# Reading a Charged Strand and a Greasy Pocket

Look first at a tyrosine. It sits in a strand of the target with an arginine on either side, offering a binder an aromatic face in charged company. The target is a DUF1828 domain-containing protein from Barnesiella, and the binder is a 94-residue minibinder. All the structures and binding effects described here are computed predictions; none has been measured.

Target: MRTLKQVIIESNDDIELWSSITVWEGPRHELAIQLEFIDHDDHTRDHKITATLDRGEATLLADRLGIAPEAIPQTLFDRYGDTSNTSVPSGVEALFEEILNFILDHGARYRLIRE

Starting binder: QPLPVSVELWFGRYDIPDPSLGGVTIKKLELRPDFANSDPDEIQFDARVYYLRDGEEKISITTVTAPTELLNSEVSAVFEVDSDDDNNLSVELV

A model of the two together, with the target as the first chain:
């Protein structure tokens, strides 16, 4: 498998609510960034949000960052993976929005899928 | 008078070829999600519209709500101009 999922962050300060951000490169060289949310008290609130850049948009982002497309997941981890403000699910969701805005600020585009 | 523009629902910047309506020219649309105000059935996002009105550059930021099913669909953006308010340009997805 050429794809390596990397957990950017996950919440650890709430036992009922859990959230995480993962990033990976798909088999067609798309970039995927996913927020997962789980409410152990009410699983009807569980969901995932996935932002996907196709190969062209991922290449554009990488060019703007001065890196290879395959290095985007590690670069996002290095930039965002050590923040004390994300220990709770709401902080993880805010970081997800910040990551996605970073992508838009560099002129790339993404689609969203919510599950 | 509404000005419809069909877009694939990607978040990011769109260049819009100078569609003109009564002294208003829409130049660019930028869609940014607002996850804090979204829920499982509806995504809320900000639509930032860059336009010219009577030769002046303007920016309007409008909150847009769409059902989450529309994330994988092509939609029409409908722009409305309030003739009495130079800063009131809104967009709706349908």
């Amino acid at each position: 498998m050429r794809t390596l999922k990397q957990v950017i962050i996950e919440s650890n300060d709430d036992i009922e609510l859990w959230s995480s951000i993962t990033v990976w490169e798909g088999p067609r060289h798309e970039l995927a960034i996913q927020l997962e949310f789980i409410d152990h008290d009410d699983h009807t609130r569980d969901h995932k949000i996935t932002a996907t850049l196709d190969r062209g948009e991922a290449t554009l982002l990488a060019d703007r960052l001065g890196i290879a497309p395959e290095a985007i997941p590690q670069t996002l981890f290095d930039r965002y993976g050590d923040t004390s403000n994300t220990s709770v699910p709401s902080g993880v969701e805010a970081l997800f929005e910040e990551i996605l805005n970073f992508i838009l600020d560099h002129g790339a585009r993404y689609r969203l899928i919510r599950e | 008078q509404p000005l419809p523009v069909s877009v694939e629902l990607w978040f990011g910047r769109y260049d819009i070829p100078d569609p003109s309506l009564g002294g208003v020219t829409i130049k660019k649309l930028e869609l940014r999600p607002d996850f804090a105000n979204s829920d499982p059935d509806e995504i809320q996002f900000d639509a930032r519209v860059y336009y010219l009105r009577d030769g002046e550059e303007k920016i309007s930021i409008t909150t847009v709500t769409a059902p989450t099913e529309l994330l994988n669909s092509e939609v029409s953006a409908v722009f409305e101009v309030d003739s009495d308010d130079d800063n009131n340009l809104s967009v709706e997805l349908v």

That tyrosine is Tyr110 of the target. Its strand runs on through Arg111, Leu112, Ile113 and Arg114. Beside it, target helices supply Phe96, Leu100 and Leu104, with the acids Glu97 and Asp105 close by. In the starting model, the binder's Phe11 pairs backbone to backbone with Tyr110, and its Phe35 fills a greasy pocket. Each mutant below is compared with the best design so far.

## 1. Position 32

Our first mutant has histidine in place of Arg32, on the binder's third strand. The arginine hydrogen-bonds to the target's Asn101, rests against Leu104 and forms a salt bridge with Asp105.

By the score, the mutant is inferior, so Arg32 stays. The model no longer places the complex with confidence, so histidine's contacts can't be read. A likely reason is charge: histidine is mostly neutral at ordinary pH and would answer Asp105 less well.

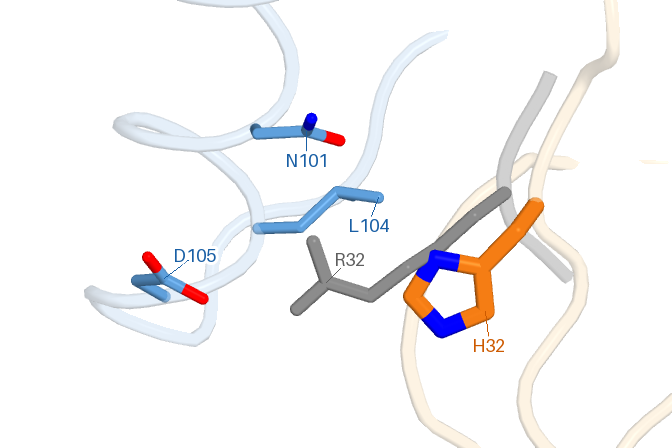
Histidine in place of Arg32, with the old side chain gray, the new one orange, and target residues Asn101, Leu104 and Asp105 blue. Throughout, dashed lines are the polar contacts of just the one model drawn; only those that persist from model to model count as bonds in the text.

## 2. Position 12

Next, histidine in place of Gly12, on the second strand. Glycine has no side chain, and here it only grazes the target's Leu104 and Arg109.

Predicted binding is greatly reduced, and the glycine is kept. The docking becomes uncertain, leaving no new contacts to trust. Bulk is the probable problem, since any side chain here needs room that glycine does not.

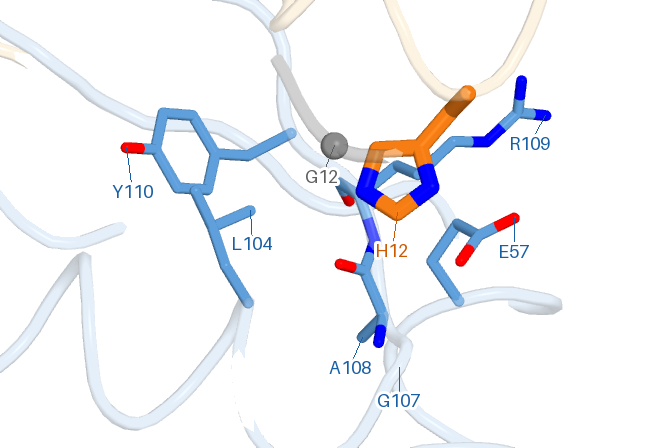
Histidine in place of Gly12, laid onto the earlier design's pose, near target residues Glu57, Leu104, Gly107, Ala108, Arg109 and Tyr110.

## 3. Positions 12, 39 and 71

This mutant combines three substitutions: lysine in place of Gly12, glutamine in place of Asp39, and valine in place of Leu71. Gly12 skims Leu104 and Arg109, Asp39 in its loop lightly meets Arg114, and Leu71, on the helix, packs against Leu112.

The set is computed to be strongly unfavorable, and none of it is carried forward. The model loses its grip on the binding arrangement. Lysine brings both bulk and positive charge near Arg109, a plausible cost, but the three effects can't be separated.

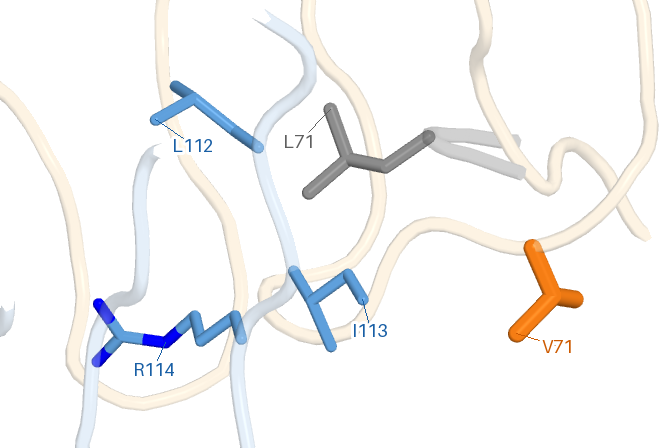
Valine in place of Leu71, laid onto the earlier design's pose, near target residues Leu112, Ile113 and Arg114.

## 4. Position 34

Now leucine in place of Asp34, in the loop after strand three. The aspartate lies close to the target's Glu97, negative facing negative.

This mutant is superior by the score and becomes the best design so far. Leu34 touches Glu97 only lightly, while the backbone of neighboring Phe35 gains a hydrogen bond to Glu97. Relief from the repulsion between like charges is the simplest inference.

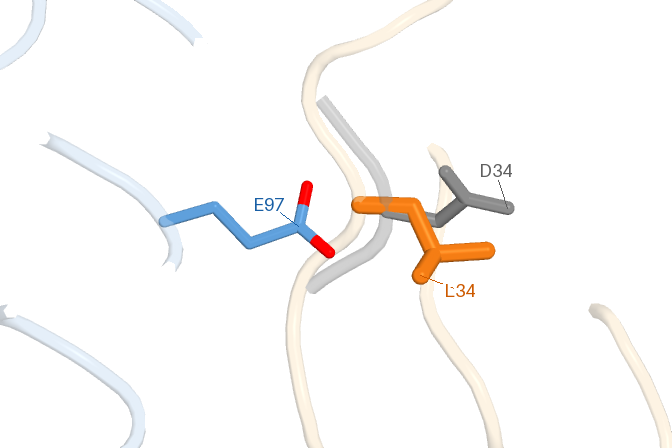
Leucine in place of Asp34, beside target residue Glu97.

## 5. Position 35

One loop residue along, we try tyrosine in place of Phe35. The phenylalanine packs among Ile49, Phe96, Glu97, Leu100 and Leu112, and its backbone bonds to Glu97.

The loss in predicted binding is large, so Phe35 remains. No dependable arrangement emerges for the tyrosine. The two rings are alike except for a hydroxyl, which suggests that this mostly greasy pocket tolerates the added polar group poorly.

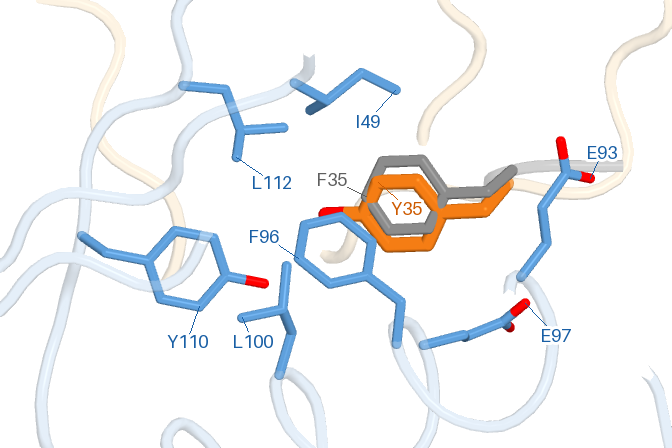
Tyrosine in place of Phe35, near target residues Ile49, Glu93, Phe96, Glu97, Leu100, Tyr110 and Leu112.

## 6. Positions 9, 11 and 13

Three substitutions come together: threonine in place of Leu9, isoleucine in place of Phe11, and aspartate in place of Arg13. Leu9 brushes Arg111 from its loop. On strand two, Phe11 packs on Tyr110 and Leu112 besides its backbone pairing, and Arg13 lightly meets Arg109.

Computed to be highly unfavorable, the trio is dropped. Its pose is too uncertain to interpret. Isoleucine gives up the aromatic ring facing Tyr110, which may matter, though the blame can't be assigned.

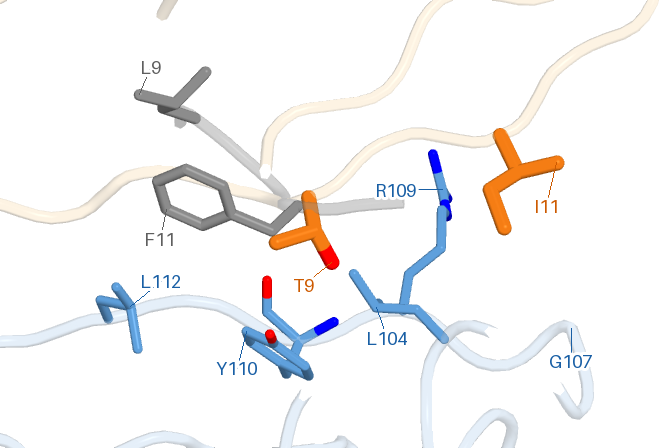
Isoleucine in place of Phe11 and threonine in place of Leu9, laid onto the earlier design's pose, near target residues Leu104, Gly107, Arg109, Tyr110 and Leu112.

## 7. Positions 11, 14 and 33

Here we have tyrosine in place of Phe11, serine in place of Tyr14, and isoleucine in place of Pro33. Phe11 and Pro33, on adjacent strands, both pack on Tyr110 and Leu112; Tyr14 just reaches Arg109.

By the score this mutant is far inferior, and the best design so far is unchanged. Again the model can't settle on an interface. Serine is much smaller than tyrosine and would offer Arg109 less surface, but that is only one of three changes.

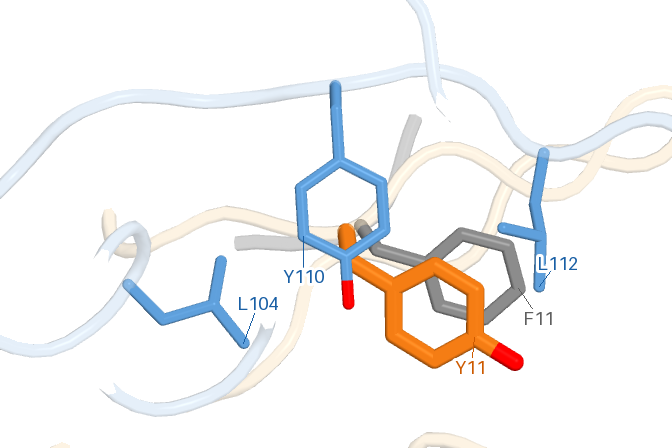
Tyrosine in place of Phe11, near target residues Leu104, Tyr110 and Leu112.

## 8. Position 11 alone

What does the Phe11 side chain contribute by itself? Take alanine in place of Phe11, leaving its neighbors alone. The old ring covers Tyr110 and Leu112.

Predicted binding drops sharply, and Phe11 is retained. This time the pose is readable. Ala11 keeps the backbone pairing and some contact with Tyr110 but loses Leu112, and Leu71 loses Leu112 too. Elsewhere, Arg13 gains a salt bridge with Asp105, Tyr14 packs on Arg109, and Arg32 bonds to Asn101. Those gains evidently don't compensate, probably because alanine buries too little greasy surface.

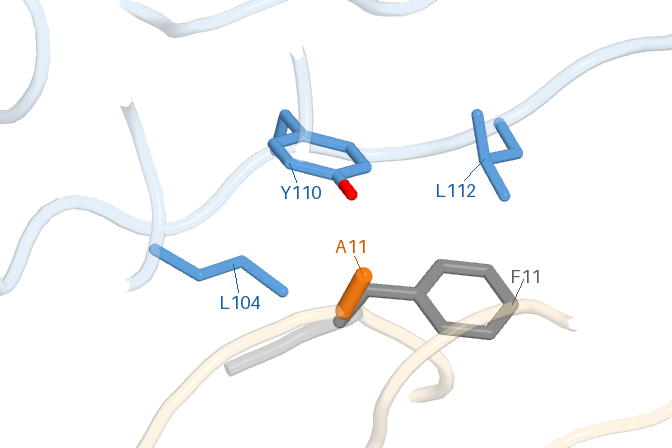
Alanine in place of Phe11, near target residues Leu104, Tyr110 and Leu112.

## 9. Position 71 alone

On the helix, methionine replaces Leu71, whose side chain packs on Leu112.

The mutant is inferior by the score, and the leucine stays. Met71 has no steady contact with the target, although Arg32 picks up a hydrogen bond to Asn101. Methionine is greasy too, so hydrophobic character alone seems not to be enough; the lost contact with Leu112 is the likelier cause.

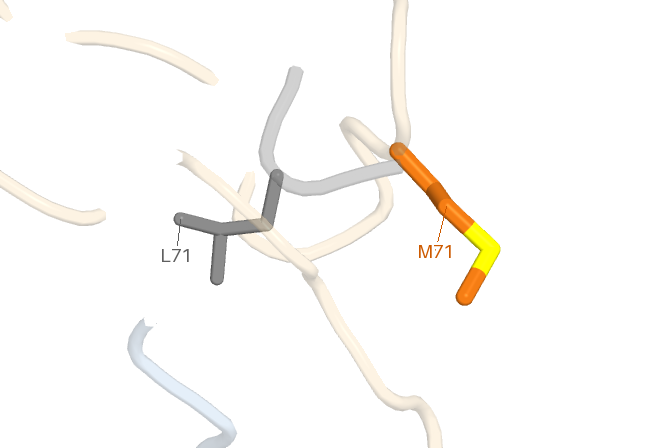
Methionine in place of Leu71, with the old binder laid onto the new pose and no target residue close enough to be drawn.

## 10. Positions 33, 42 and 71

This mutant carries arginine in place of Pro33, arginine in place of Glu42, and isoleucine in place of Leu71. Pro33 packs on Tyr110 and Leu112, Glu42 on strand four grazes Arg114, and Leu71 covers Leu112.

Predicted binding is severely reduced, and all three are left behind. No reliable contacts replace the old ones. An arginine at 42 would set positive charge near the target's positive Arg114, one possible penalty among several.

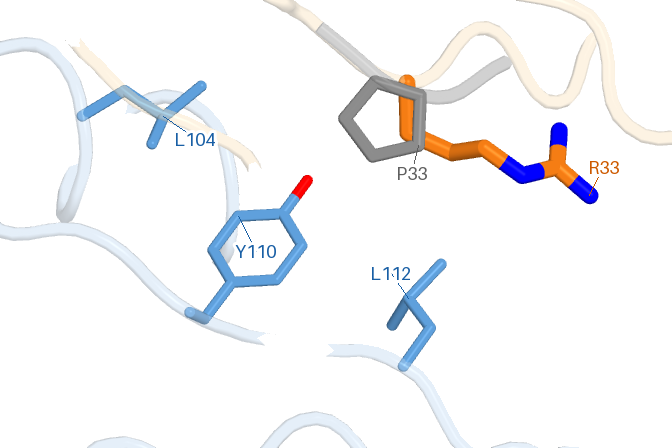
Arginine in place of Pro33, near target residues Leu104, Tyr110 and Leu112.

## 11. Position 40

A smaller change: alanine in place of Pro40, a loop residue that lightly touches Arg114 in the current model.

Predicted binding is essentially unchanged, and the proline is kept. Ala40 makes the same light contact, which fits the flat result.

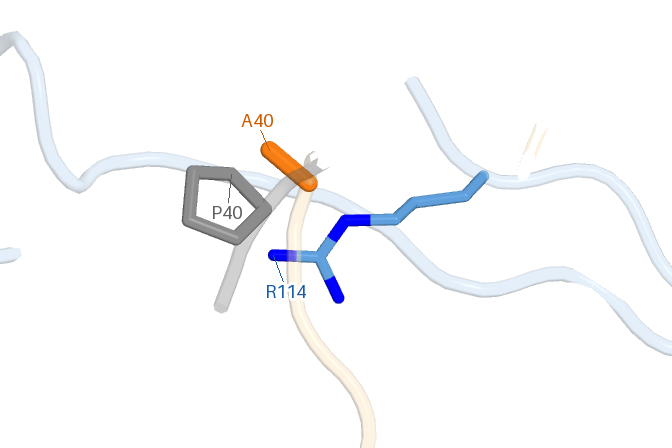
Alanine in place of Pro40, near target residue Arg114.

## 12. Positions 8, 9 and 11

Now aspartate in place of Glu8, lysine in place of Leu9, and alanine in place of Phe11. Glu8 packs on Arg111 and forms a salt bridge with it, Leu9 only brushes that arginine, and Phe11 holds Tyr110 and Leu112.

The combination is computed to be very unfavorable and goes no further. Its placement is unreliable. Losing the Phe11 ring is a reasonable suspect, as alanine there also fails alone, but this mutant says little about the other two substitutions.

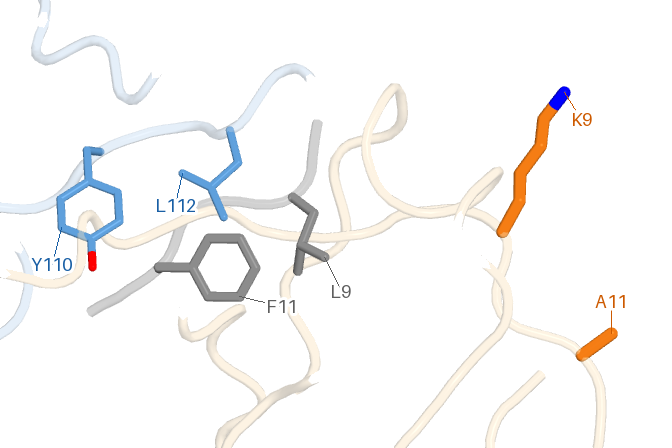
Alanine in place of Phe11 and lysine in place of Leu9, laid onto the earlier design's pose, near target residues Tyr110 and Leu112.

## 13. Positions 11, 34 and 35

Histidine stands in place of Phe11, isoleucine in place of Leu34, and leucine in place of Phe35. The two phenylalanines fill the greasy contacts already described, while Leu34 lightly meets Glu97.

This one is far inferior by the score, so all three original residues remain. The modelled pose is not trustworthy. Histidine is more polar than phenylalanine, and leucine lacks a ring; either could weaken the packing, but the mutant can't tell us which does.

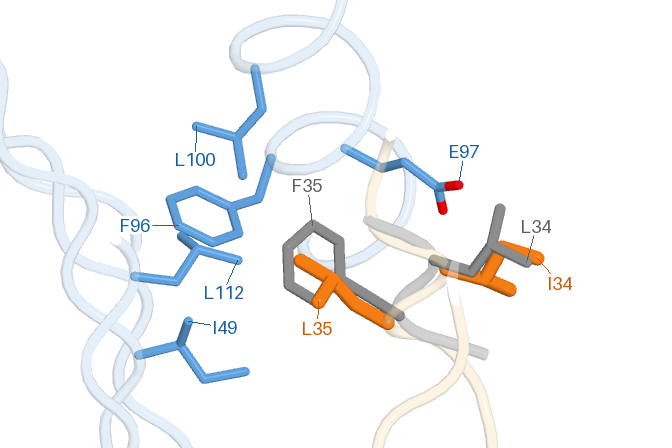
Leucine in place of Phe35 and isoleucine in place of Leu34, near target residues Ile49, Phe96, Glu97, Leu100 and Leu112.

## 14. Position 9 alone

Lysine in place of Leu9 now appears by itself. The leucine barely reaches Arg111.

Predicted binding is improved, and Lys9 joins the best design so far. Yet its listed contact is the same faint touch on Arg111, so the contacts don't explain the gain.

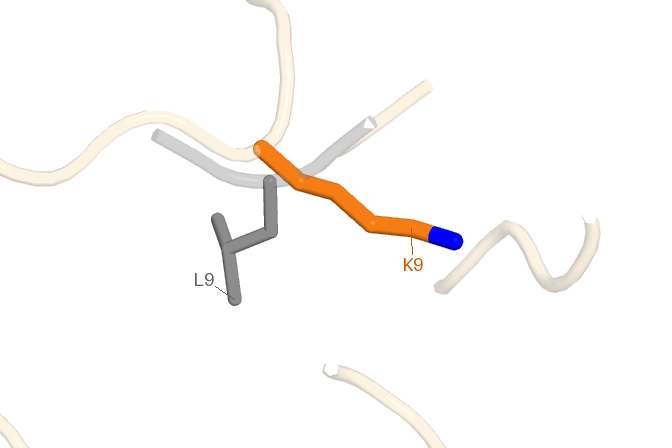
Lysine in place of Leu9, with no target residue close enough to be drawn.

## 15. Position 62

Serine in place of Thr62 tests strand five, at a position with no steady target contact.

The score barely moves, and threonine stays. Serine makes no steady contact either, consistent with a position outside the working interface.

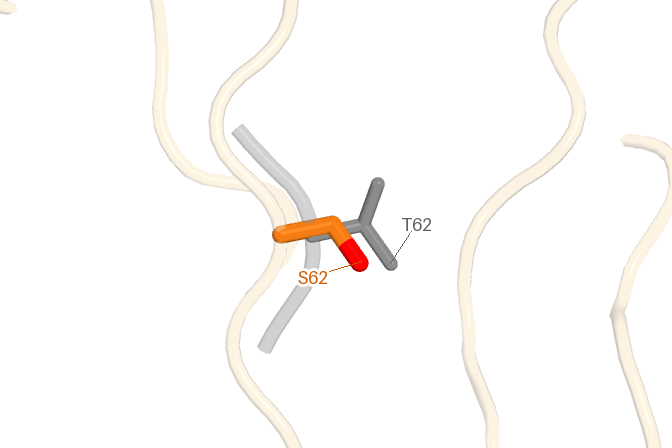
Serine in place of Thr62, with no target residue close enough to be drawn.

## 16. Positions 8, 68 and 92

Three substitutions again: aspartate in place of Glu8, valine in place of Thr68, and arginine in place of Glu92. In the current model Glu8 and Glu92 have no steady contact, while Thr68 packs on Arg114 from the helix.

Together they are computed to be favorable, and all three are carried forward. The backbone of Asp8 now bonds to Arg111, and Val68 still packs on Arg114. Lys9 gains a salt bridge with Asp54 and contacts Glu57 and Arg109, while Trp10 gives up Asp54, Arg109 and Arg111. The new pairing of opposite charges may help, but no single substitution earns the credit.

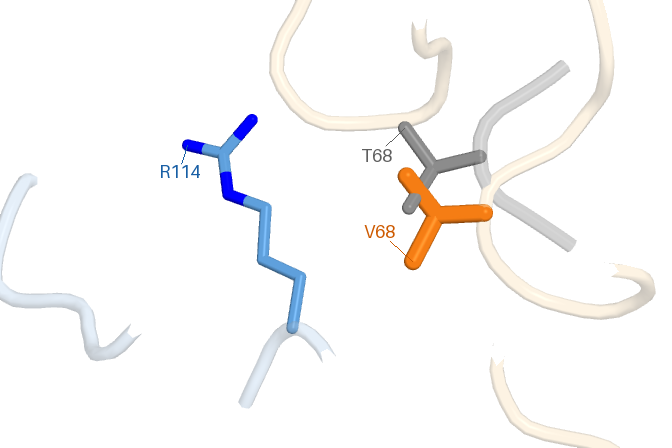
Valine in place of Thr68, near target residue Arg114.

## 17. Positions 40, 68 and 75

This mutant has glutamine in place of Pro40, tryptophan in place of Val68, and tryptophan in place of Val75. Pro40 makes a backbone hydrogen bond to Arg114, Val68 packs on the same residue, and Val75 skims Arg111.

By the score it is inferior, and nothing is kept. Trp68 does reach Ile49, Leu112 and Arg114, but Trp75 finds no steady contact. The backbone bonds from position 40 to Arg114 and from Glu74 to Arg111 disappear, as does Asn72's packing on Ile113. Extra aromatic surface apparently doesn't repay those losses.

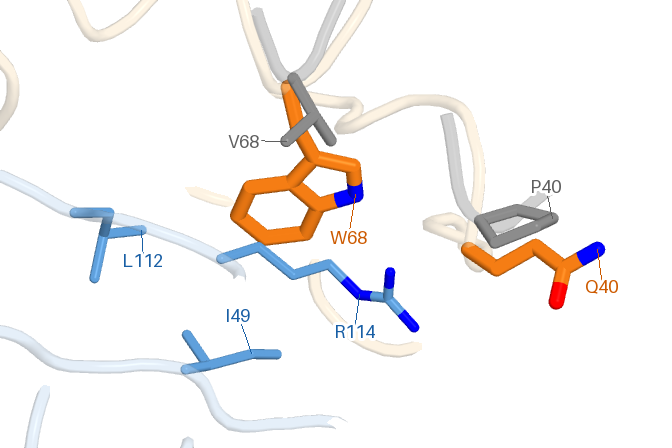
Tryptophan in place of Val68 and glutamine in place of Pro40, near target residues Ile49, Leu112 and Arg114.

## 18. Position 37

Glutamate in place of Asn37 alters a loop residue with no steady contact to the target.

Even so, predicted binding falls heavily, and Asn37 is retained. Glu37 touches nothing steadily. Trp10 regains Arg109, Tyr110 and Arg111, but Asp8 loses its backbone bond to Arg111, and Lys9 loses Asp54 and Glu57. Why a change at 37 should accompany this shift isn't clear from the contacts.

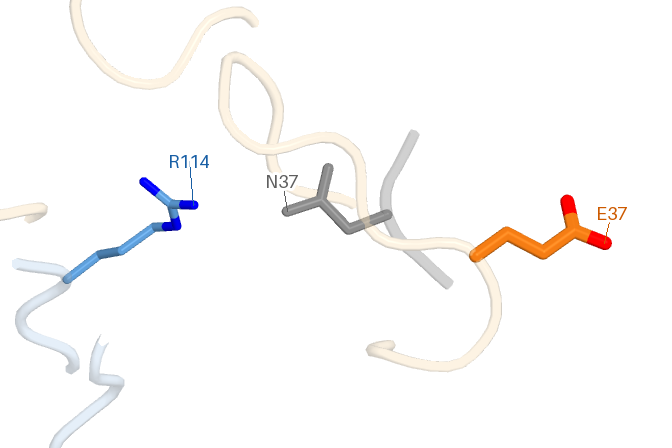
Glutamate in place of Asn37, near target residue Arg114.

## 19. Positions 40, 68 and 72

Finally, tyrosine in place of Pro40, aspartate in place of Val68, and isoleucine in place of Asn72. Pro40 and Val68 both engage Arg114. The Asn72 side chain bonds to the backbone of Arg114 and packs on Ile113.

The set is computed to be markedly unfavorable, so the best design so far stands. The pose is again unresolved. Isoleucine cannot supply the side-chain hydrogen bond that asparagine makes, a likely cost, though the other two changes may contribute.

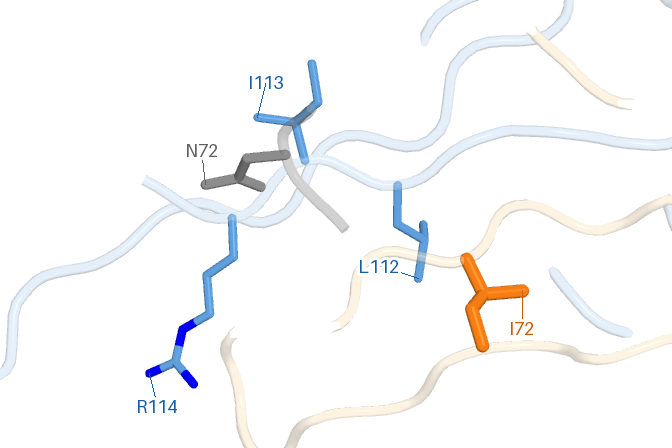
Isoleucine in place of Asn72, laid onto the earlier design's pose, near target residues Leu112, Ile113 and Arg114.

## The design we end with

The overall best is the mutant from section 16, carrying Asp8, Lys9, Leu34, Val68 and Arg92. It is far superior to the starting design by the score, and its modelled interface is confident.

Final binder: QPLPVSVDKWFGRYDIPDPSLGGVTIKKLELRPLFANSDPDEIQFDARVYYLRDGEEKISITTVTAPVELLNSEVSAVFEVDSDDDNNLSVRLV

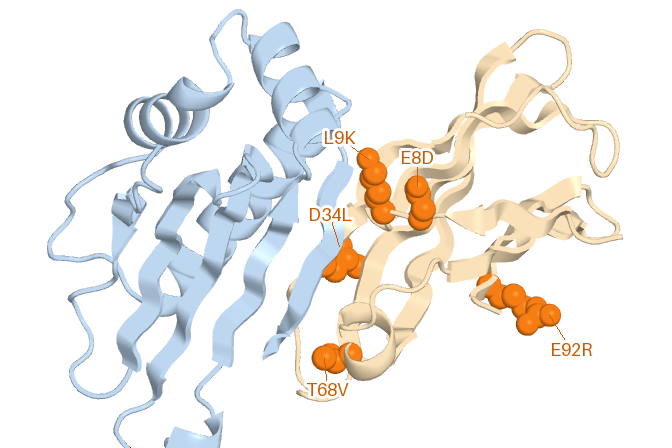
The whole final complex, with the target pale blue, the binder pale orange, and the side chains that differ from the start shown as orange spheres.

## What this target wants from a binder

The predictions favor an aromatic, greasy core. Keep phenylalanine at 11 for Tyr110 and Leu112, and at 35 for the pocket around Phe96 and Leu100. Alanine at 11 and tyrosine at 35 each fail alone. Leucine suits 71, where methionine loses Leu112; valine and isoleucine appear only in failed combinations. Pro33 also packs here, but its replacements were never isolated.

Around that core, match charge to place. Arginine at 32 suits Asp105 and Asn101, and lysine at 9 helps and can later meet Asp54. Near Glu97, avoid a negative side chain at 34; leucine is predicted to do better. Leave position 12 as glycine, and be wary of glutamate at 37, even though its penalty is unexplained.

At the Arg114 end, valine at 68 belongs to a successful set, while tryptophan and aspartate appear only in failed ones. Asn72 is worth keeping for its hydrogen bond, with the caution that its replacement was tested only in company. Position 40 accepts alanine in an earlier model, but glutamine and tyrosine there remain unresolved. The predictions favor protecting the core first, then tuning charge at its edges.